# Reshaping a nanobody against actinorhodin polyketide synthase

An exposed isoleucine sits near the start of a helix, a greasy knob with acidic residues on either side. It marks the site where a nanobody is modelled against actinorhodin polyketide synthase from actinomycetes; the sequence here may be a single domain.

Target sequence: MPGSSPFTLDHLRATLRAAAGADDISSLEGAIDDTEFVSLGYDSIALLETTSRIEREWSVSLDEQAMAAASTPRELVALVNAHLSAKTP

Starting nanobody: QVQLQESGGGLVQAGGSLRLSCAASGNIVSRTAMGWYRQAPGKEREFVAAITTSGRTYYADSVKGRFTISRDNAKNTVYLQMNSLKPEDTAVYYCASGFAEYWGQGTQVTVSS

Computed backbone of the complex, before any changes:
């Protein structure tokens, strides 16, 4: 579909839940776009697991410095979509 | 809930080595990222190392090349091999899961000059 972002906030929610290893993360419902990951209960180790899962599932390679700069869901969604656009030959 | 128990800390001379272990009471080591933080007196807790479910490893710049994280899924245990230790590595080391769900009290590492 032209003009849509292939990686969405809902995709990120699903990945964050999977990375939690079956813990309850009901705080991911609602408007989380601009809530910092630390406020959602996701520390550095949790985010590394999340991004590692995105890399495998979406066949992208995420730069460690860029991942460290993406502190909110909106920023991480944008980062992933930028990499998806860049990998198209 | 999963409980994490750190062990292997102690007093060691600069240049020496220690191996930290983190045993988990549940089957979590294979199901989420595991890692280590440390906290020196008067400082904030800082990231040291992590290993993801795929086996990819990450290290703080201050420990790269000296520390190695690994895991043994059969023993539900994560390890931190610390080589070439320096006085600035002195801290309490905390094992953590991917969502910081750890229950250990930490293990003290003291590196004397």
């Amino acid at each position: 579909m032209p003009g849509s972002s292939p990686f969405t906030l809902d995709h990120l929610r699903a990945t964050l839940r999977a990375a939690a290893g079956a813990d309850d993360i009901s705080s991911l419902e609602g408007a989380i776009d601009d809530t910092e990951f630390v406020s959602l209960g996701y520390d550095s180790i949790a985010l590394l697991e999340t991004t590692s899962r995105i890399e495998r599932e979406w066949s992208v390679s995420l730069d460690e410095q860029a991942m460290a700069a993406a502190s909110t869901p909106r920023e991480l969604v944008a980062l992933v979509n930028a990499h998806l656009s860049a990998k198209t030959p | 809930q999963v409980q994490l128990q750190e062990s292997g800390g102690g007093l060691v001379q600069a240049g020496g080595s220690l191996r930290l272990s983190c045993a988990a009471s549940g089957n979590i080591v294979s199901r989420t990222a595991m890692g280590w933080y440390r906290q020196a007196p008067g400082k904030e807790r800082e990231f040291v190392a992590a290993i993801t479910t795929s086996g990819r490893t990450y290290y703080a710049d201050s420990v790269k090349g000296r520390f190695t994280i690994s895991r043994d899924n059969a023993k539900n245990t994560v390890y931190l091999q610390m080589n070439s230790l320096k006085p600035e590595d002195t801290a309490v080391y905390y094992c953590a899961s991917g969502f910081a769900e750890y229950w250990g009290q930490g293990t003290q590492v003291t590196v004397s000059s």

All structures and changes in binding are computed, and none has been checked by experiment. Numbering runs sequentially along each chain, not by an antibody scheme.

At the start, the binder's Y37, F47 and A50 surround that isoleucine, target I45. CDR2 follows the helix past target E49, and F99 in CDR3 lies against target A19, A20, Y42 and A46. Each step swaps binder residues in the incumbent, the best design so far.

## Step 1: A to G at position 96, G to I at position 98

In CDR3, A96 grazes target I45, and G98 shares a backbone hydrogen bond with target A46. The variant is a far poorer predicted binder. It cannot be placed reliably, perhaps because isoleucine crowds the helix, though neither swap is isolated.

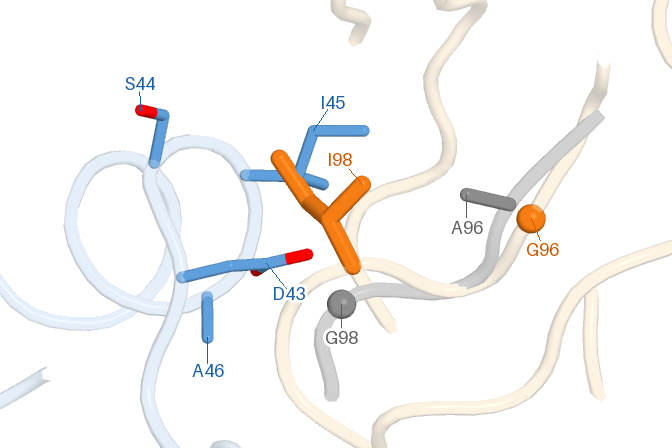
The swaps at 96 and 98, overlaid on the earlier pose near target I45 and A46, with old side chains gray, new ones orange and target residues blue. Each close-up shows one of several predicted models, with close polar atoms joined by dashes; the text follows the consensus of the predictions, so the two can differ.

## Step 2: S to Y at position 54

S54 in CDR2 hydrogen-bonds to target S52 and touches target R56. Predicted binding is about the same, so the incumbent stays. Tyrosine rests against target R53 and R56, possibly offsetting the lost bond.

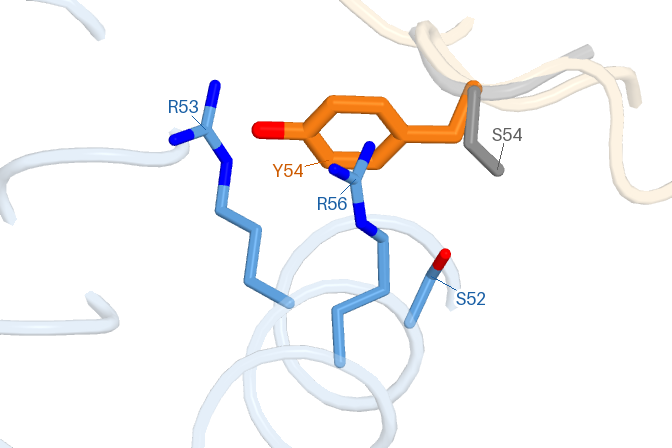
S to Y at position 54, beside target S52, R53 and R56.

## Step 3: T to Y at position 32

T32 in CDR1 hydrogen-bonds to the backbone of target A19. This swap gives a better predicted binder and is carried forward. The contacts do not explain why: tyrosine only brushes target A20, and binder S54 loses its bond to target S52.

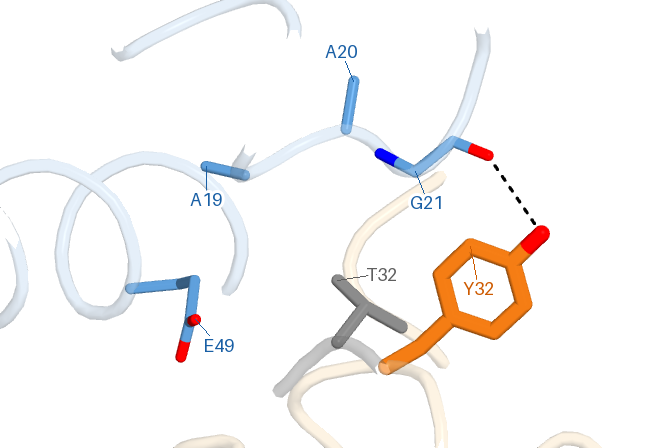
T to Y at position 32, near target A19 and A20.

## Step 4: Y to R at position 58, S to Y at position 97

Y58 in CDR2 lies against target L48, E64 and M67, while S97 in CDR3 skims target D43 and I45. The result is a far poorer predicted binder. No dependable complex emerges, and either swap could be responsible.

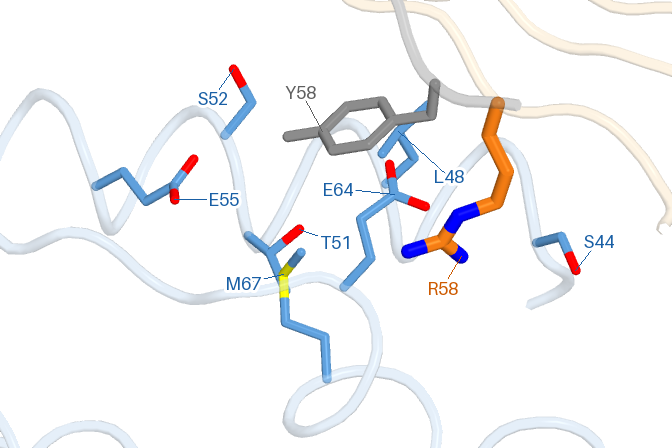
Y to R at position 58, among target L48, E64 and M67.

## Step 5: R to K at position 56, A to P at position 100

Binder R56 in CDR2 forms a salt bridge with target E55; A100 in CDR3 has no lasting partner. Predicted binding hardly moves, and neither swap is kept. Lysine preserves the bridge, proline grazes target A20, and binder E101 now sits near the like-charged target D43.

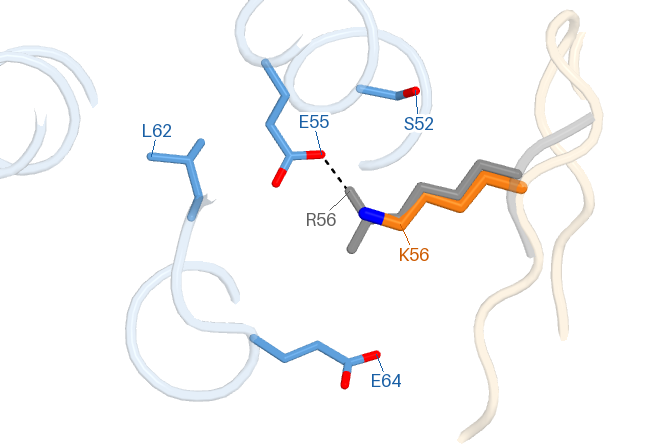
R to K at position 56, near target E55.

## Step 6: T to L at position 52, Y to R at position 58

In CDR2, T52 touches target E49 and S52, and Y58 meets target L48, E64 and M67. Together the swaps make a better predicted binder, the new incumbent. Leucine covers target L48 and E49, while arginine keeps L48 and forms a salt bridge with E64. Either gain might outweigh a lost hydrogen bond from binder S54 to target R56. Arginine's acceptance here casts suspicion on tyrosine 97 in step 4.

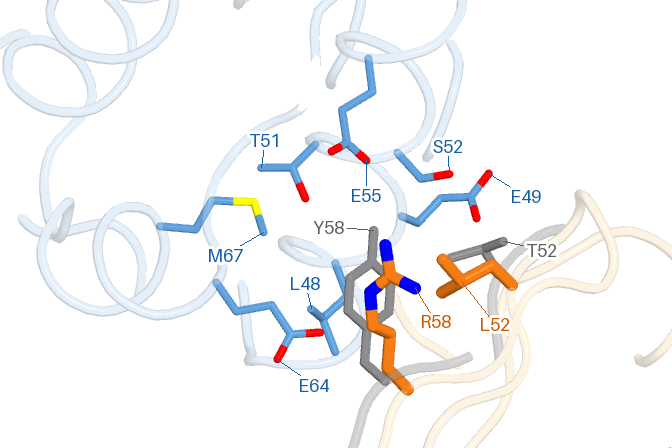
The swaps at 52 and 58, along target L48, E49 and E64.

## Step 7: R to L at position 58, G to L at position 98

R58 engages target L48 and E64, and G98 lightly contacts target D43, I45 and A46. This pair yields a far poorer predicted binder with no trustworthy placement. Losing the salt bridge, adding bulk at 98, or both may be the cause.

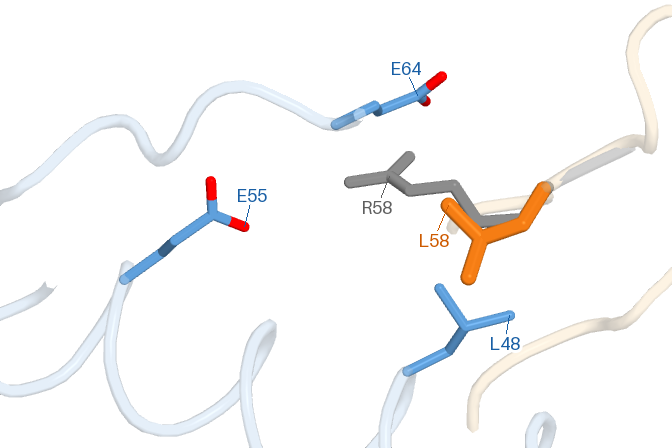
R to L at position 58, overlaid on the earlier pose near target L48, E55 and E64.

## Step 8: A to D at position 50, G to P at position 98

A50 in CDR2 rests on target I45, which G98 also skims. The variant is a far poorer predicted binder, and its position is uncertain. Aspartate would put charge against a hydrophobic side chain and proline would constrain the loop, so both are plausible culprits.

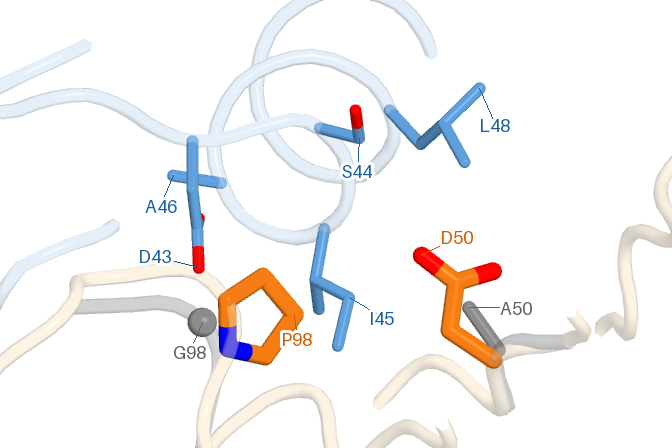
The swaps at 50 and 98, overlaid on the earlier pose around target I45.

## Step 9: T to Y at position 53

T53 in CDR2 hydrogen-bonds to target E49 through both backbone and side chain. Tyrosine makes a far poorer predicted binder, without a reliable docking. Its long ring probably cannot put a hydroxyl where threonine does.

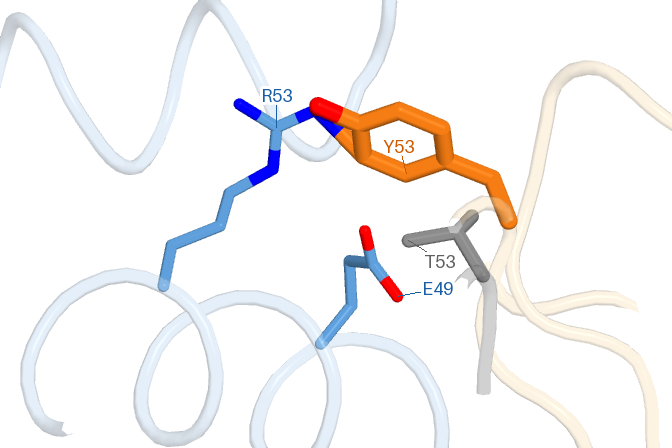
T to Y at position 53, beside target E49 and R53.

## Step 10: R to D at position 56

Binder R56 pairs with target E55. Reversing its charge leaves a comparable predicted binder, and the incumbent stands. Aspartate finds no regular partner, suggesting that this bridge contributes little.

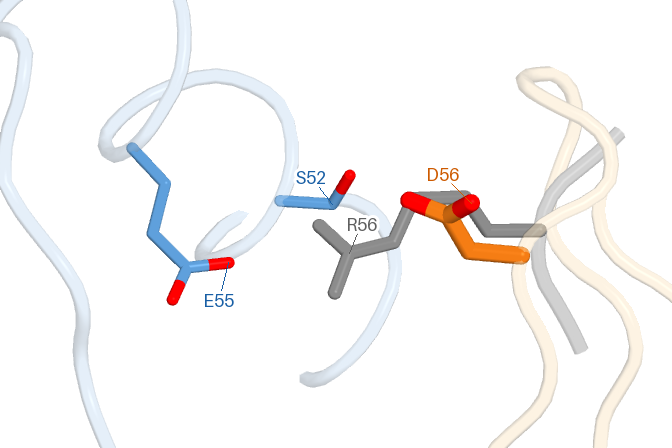
R to D at position 56, near target S52 and E55.

## Step 11: G to D at position 98

G98 lies just within reach of target D43, I45 and A46. With aspartate, the design is a poorer predicted binder. The new side chain presses on I45 and A46, but binder A50 loses I45, and F99 trades target A19 and Y42 for G21. Added bulk seems to displace its neighbours.

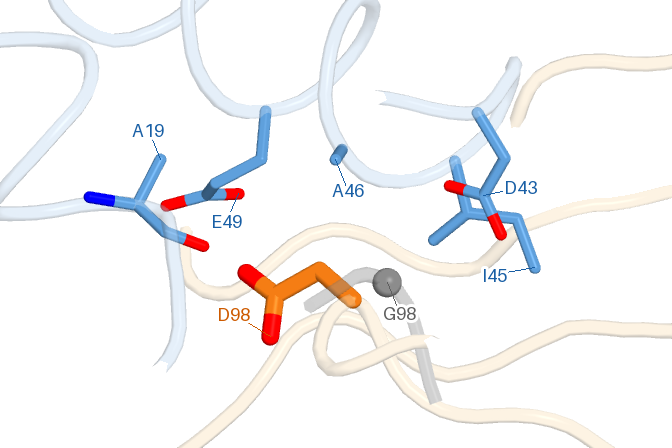
G to D at position 98, beside target D43, I45 and A46.

## Step 12: T to G at position 53

T53 both rests against and hydrogen-bonds to target E49. Removing its side chain produces a far poorer predicted binder. Glycine scarcely reaches E49, and binder A50, L52 and F99 all lose contacts. With step 9, this suggests that threonine anchors the wider interface.

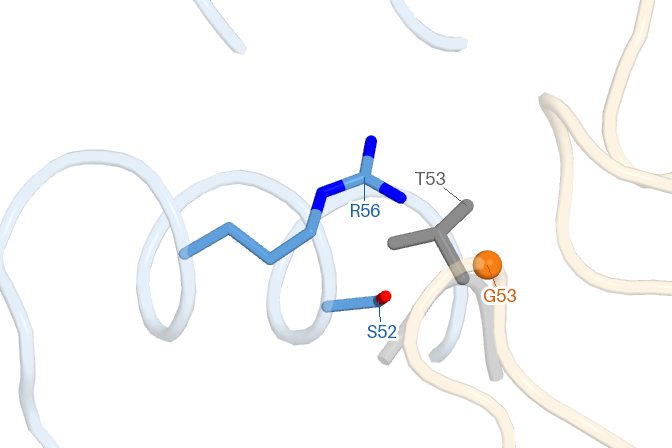
T to G at position 53, with the old binder overlaid on the new pose near target S52 and R56.

## Step 13: L to N at position 52, R to Y at position 58

L52 covers target L48 and E49, and R58 reaches target L48 and E64. A far poorer predicted binder results, with no credible placement. Because tyrosine 58 served in earlier incumbents, the polar asparagine is the likelier cause.

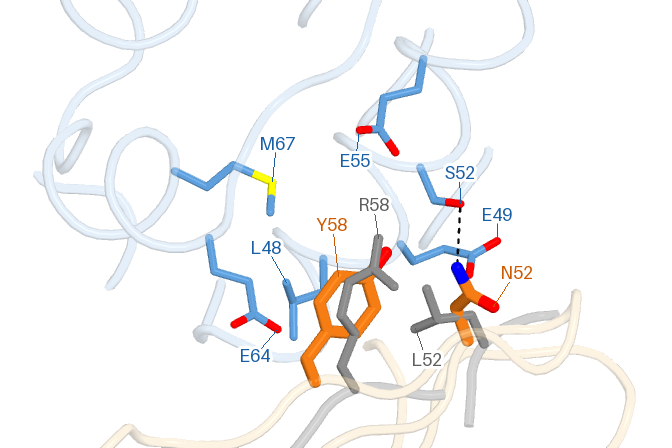
The swaps at 52 and 58, near target L48, E49 and E64.

## Step 14: L to I at position 52

L52, lying across target L48 and E49, becomes its isomer. The variant is a far poorer predicted binder and cannot be docked with confidence. Shape may matter, but branching near the backbone cannot be the whole reason, since the original threonine branches there too.

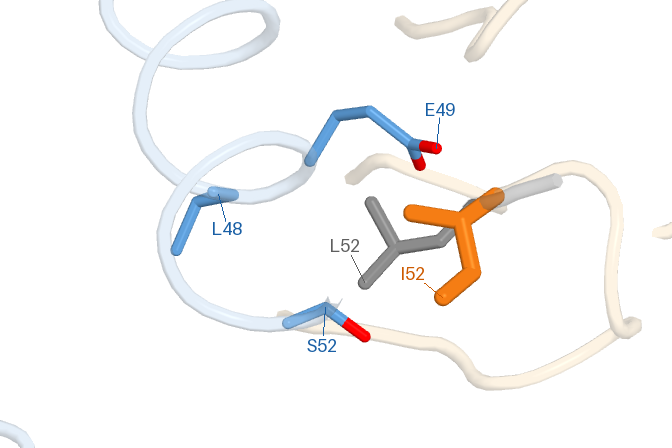
L to I at position 52, overlaid on the earlier pose beside target L48, E49 and S52.

## Step 15: Y to D at position 32, G to S at position 35

In CDR1, Y32 brushes target A19 and A20, and G35 grazes target I45. These swaps give a far poorer predicted binder whose orientation is unresolved. Loss of the ring or crowding near I45 could explain it.

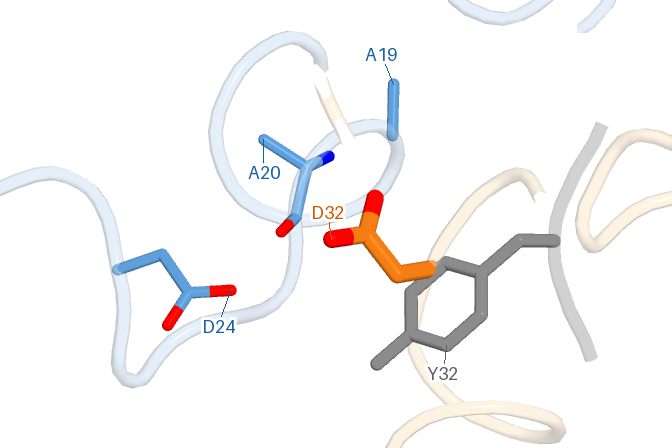
Y to D at position 32, near target A19, A20 and D24.

## Step 16: A to V at position 96

A96 makes glancing contact with target I45. The valine variant is a far poorer predicted binder. It meets I45 more fully, but binder Y37 loses its hydrogen bond to that residue's backbone, and F99 leaves target E49. The pocket apparently has no room to spare.

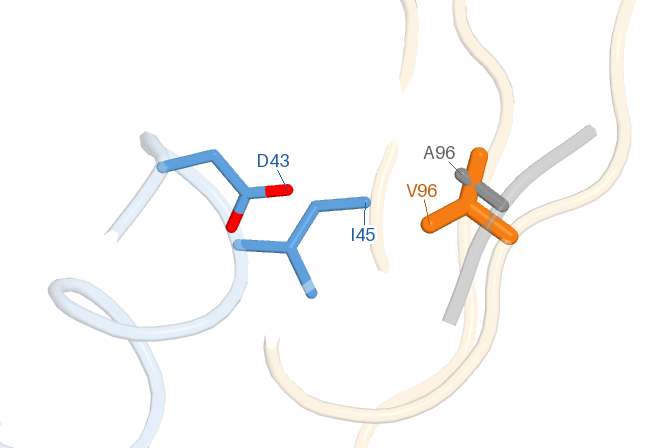
A to V at position 96, beside target D43 and I45.

## Step 17: E to P at position 101

E101 in CDR3 has no consistent contact with the target. Proline makes a better predicted binder, which becomes the incumbent. It has no partner either, but binder Y32 gains a hydrogen bond to the backbone of target A20. Stiffening the loop, or removing negative charge near an acidic surface, may help indirectly.

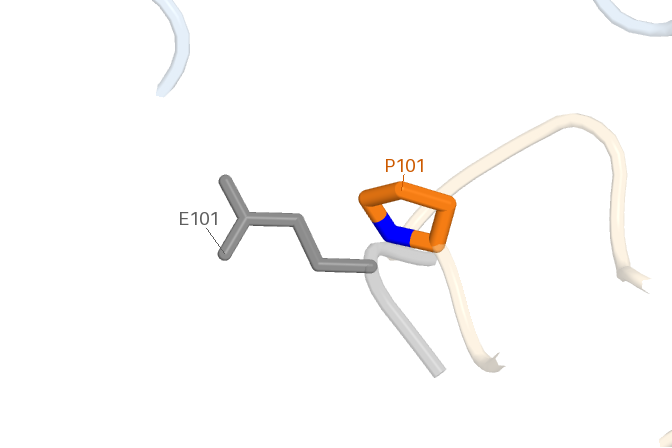
E to P at position 101, with no target residue close enough to draw.

## Step 18: R to F at position 31, Y to N at position 32

In CDR1, R31 skims target G21 and A22, while Y32 leans on target A20 and bonds to its backbone. The outcome is a far poorer predicted binder. Neither replacement holds on to the target; losing tyrosine may matter more, although the swaps are not separated.

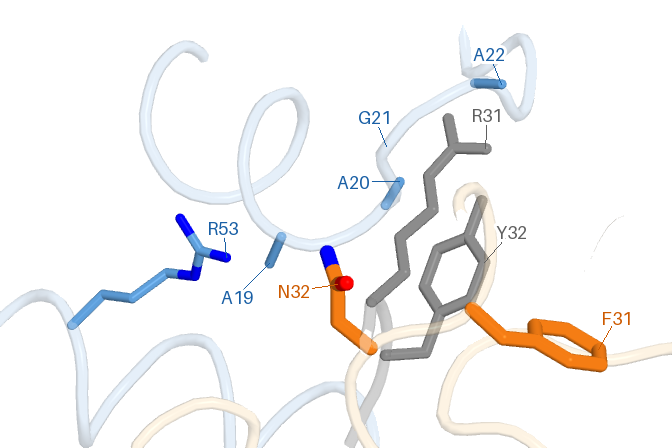
The swaps at 31 and 32, near target A20, G21 and A22.

## The resulting design

The best design comes from step 17 and is a far better predicted binder than the start, with a moderately confident modelled interface. It carries T to Y at position 32, T to L at position 52, Y to R at position 58 and E to P at position 101.

Final nanobody: QVQLQESGGGLVQAGGSLRLSCAASGNIVSRYAMGWYRQAPGKEREFVAAILTSGRTRYADSVKGRFTISRDNAKNTVYLQMNSLKPEDTAVYYCASGFAPYWGQGTQVTVSS

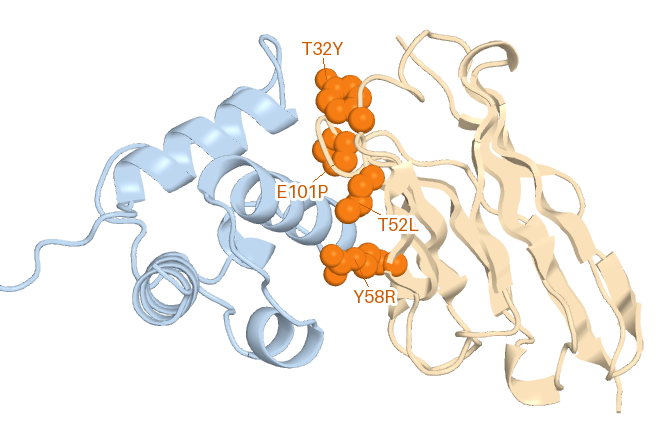
The final complex, with the target pale blue, the binder pale orange and changed side chains as orange spheres.

## What this target wants

The predictions favor a snug pocket for target I45, walled by binder Y37, F47 and A50, with F99 spread over the neighbouring patch. They prefer small residues beside that pocket: alanine at 96 and glycine at 98.

Along the helix, they favor threonine at 53 to hydrogen-bond with target E49, and leucine at 52 together with arginine at 58 over target L48. In the final model, that arginine pairs with target E55, while framework K64 takes target E64. Tyrosine suits position 32 and proline suits 101, whereas 54 and 56 tolerate the swaps tried.

The changes to avoid, by these predictions, are extra bulk at 96 or 98, loss of the threonine at 53, and even a swap as mild as leucine to isoleucine at 52.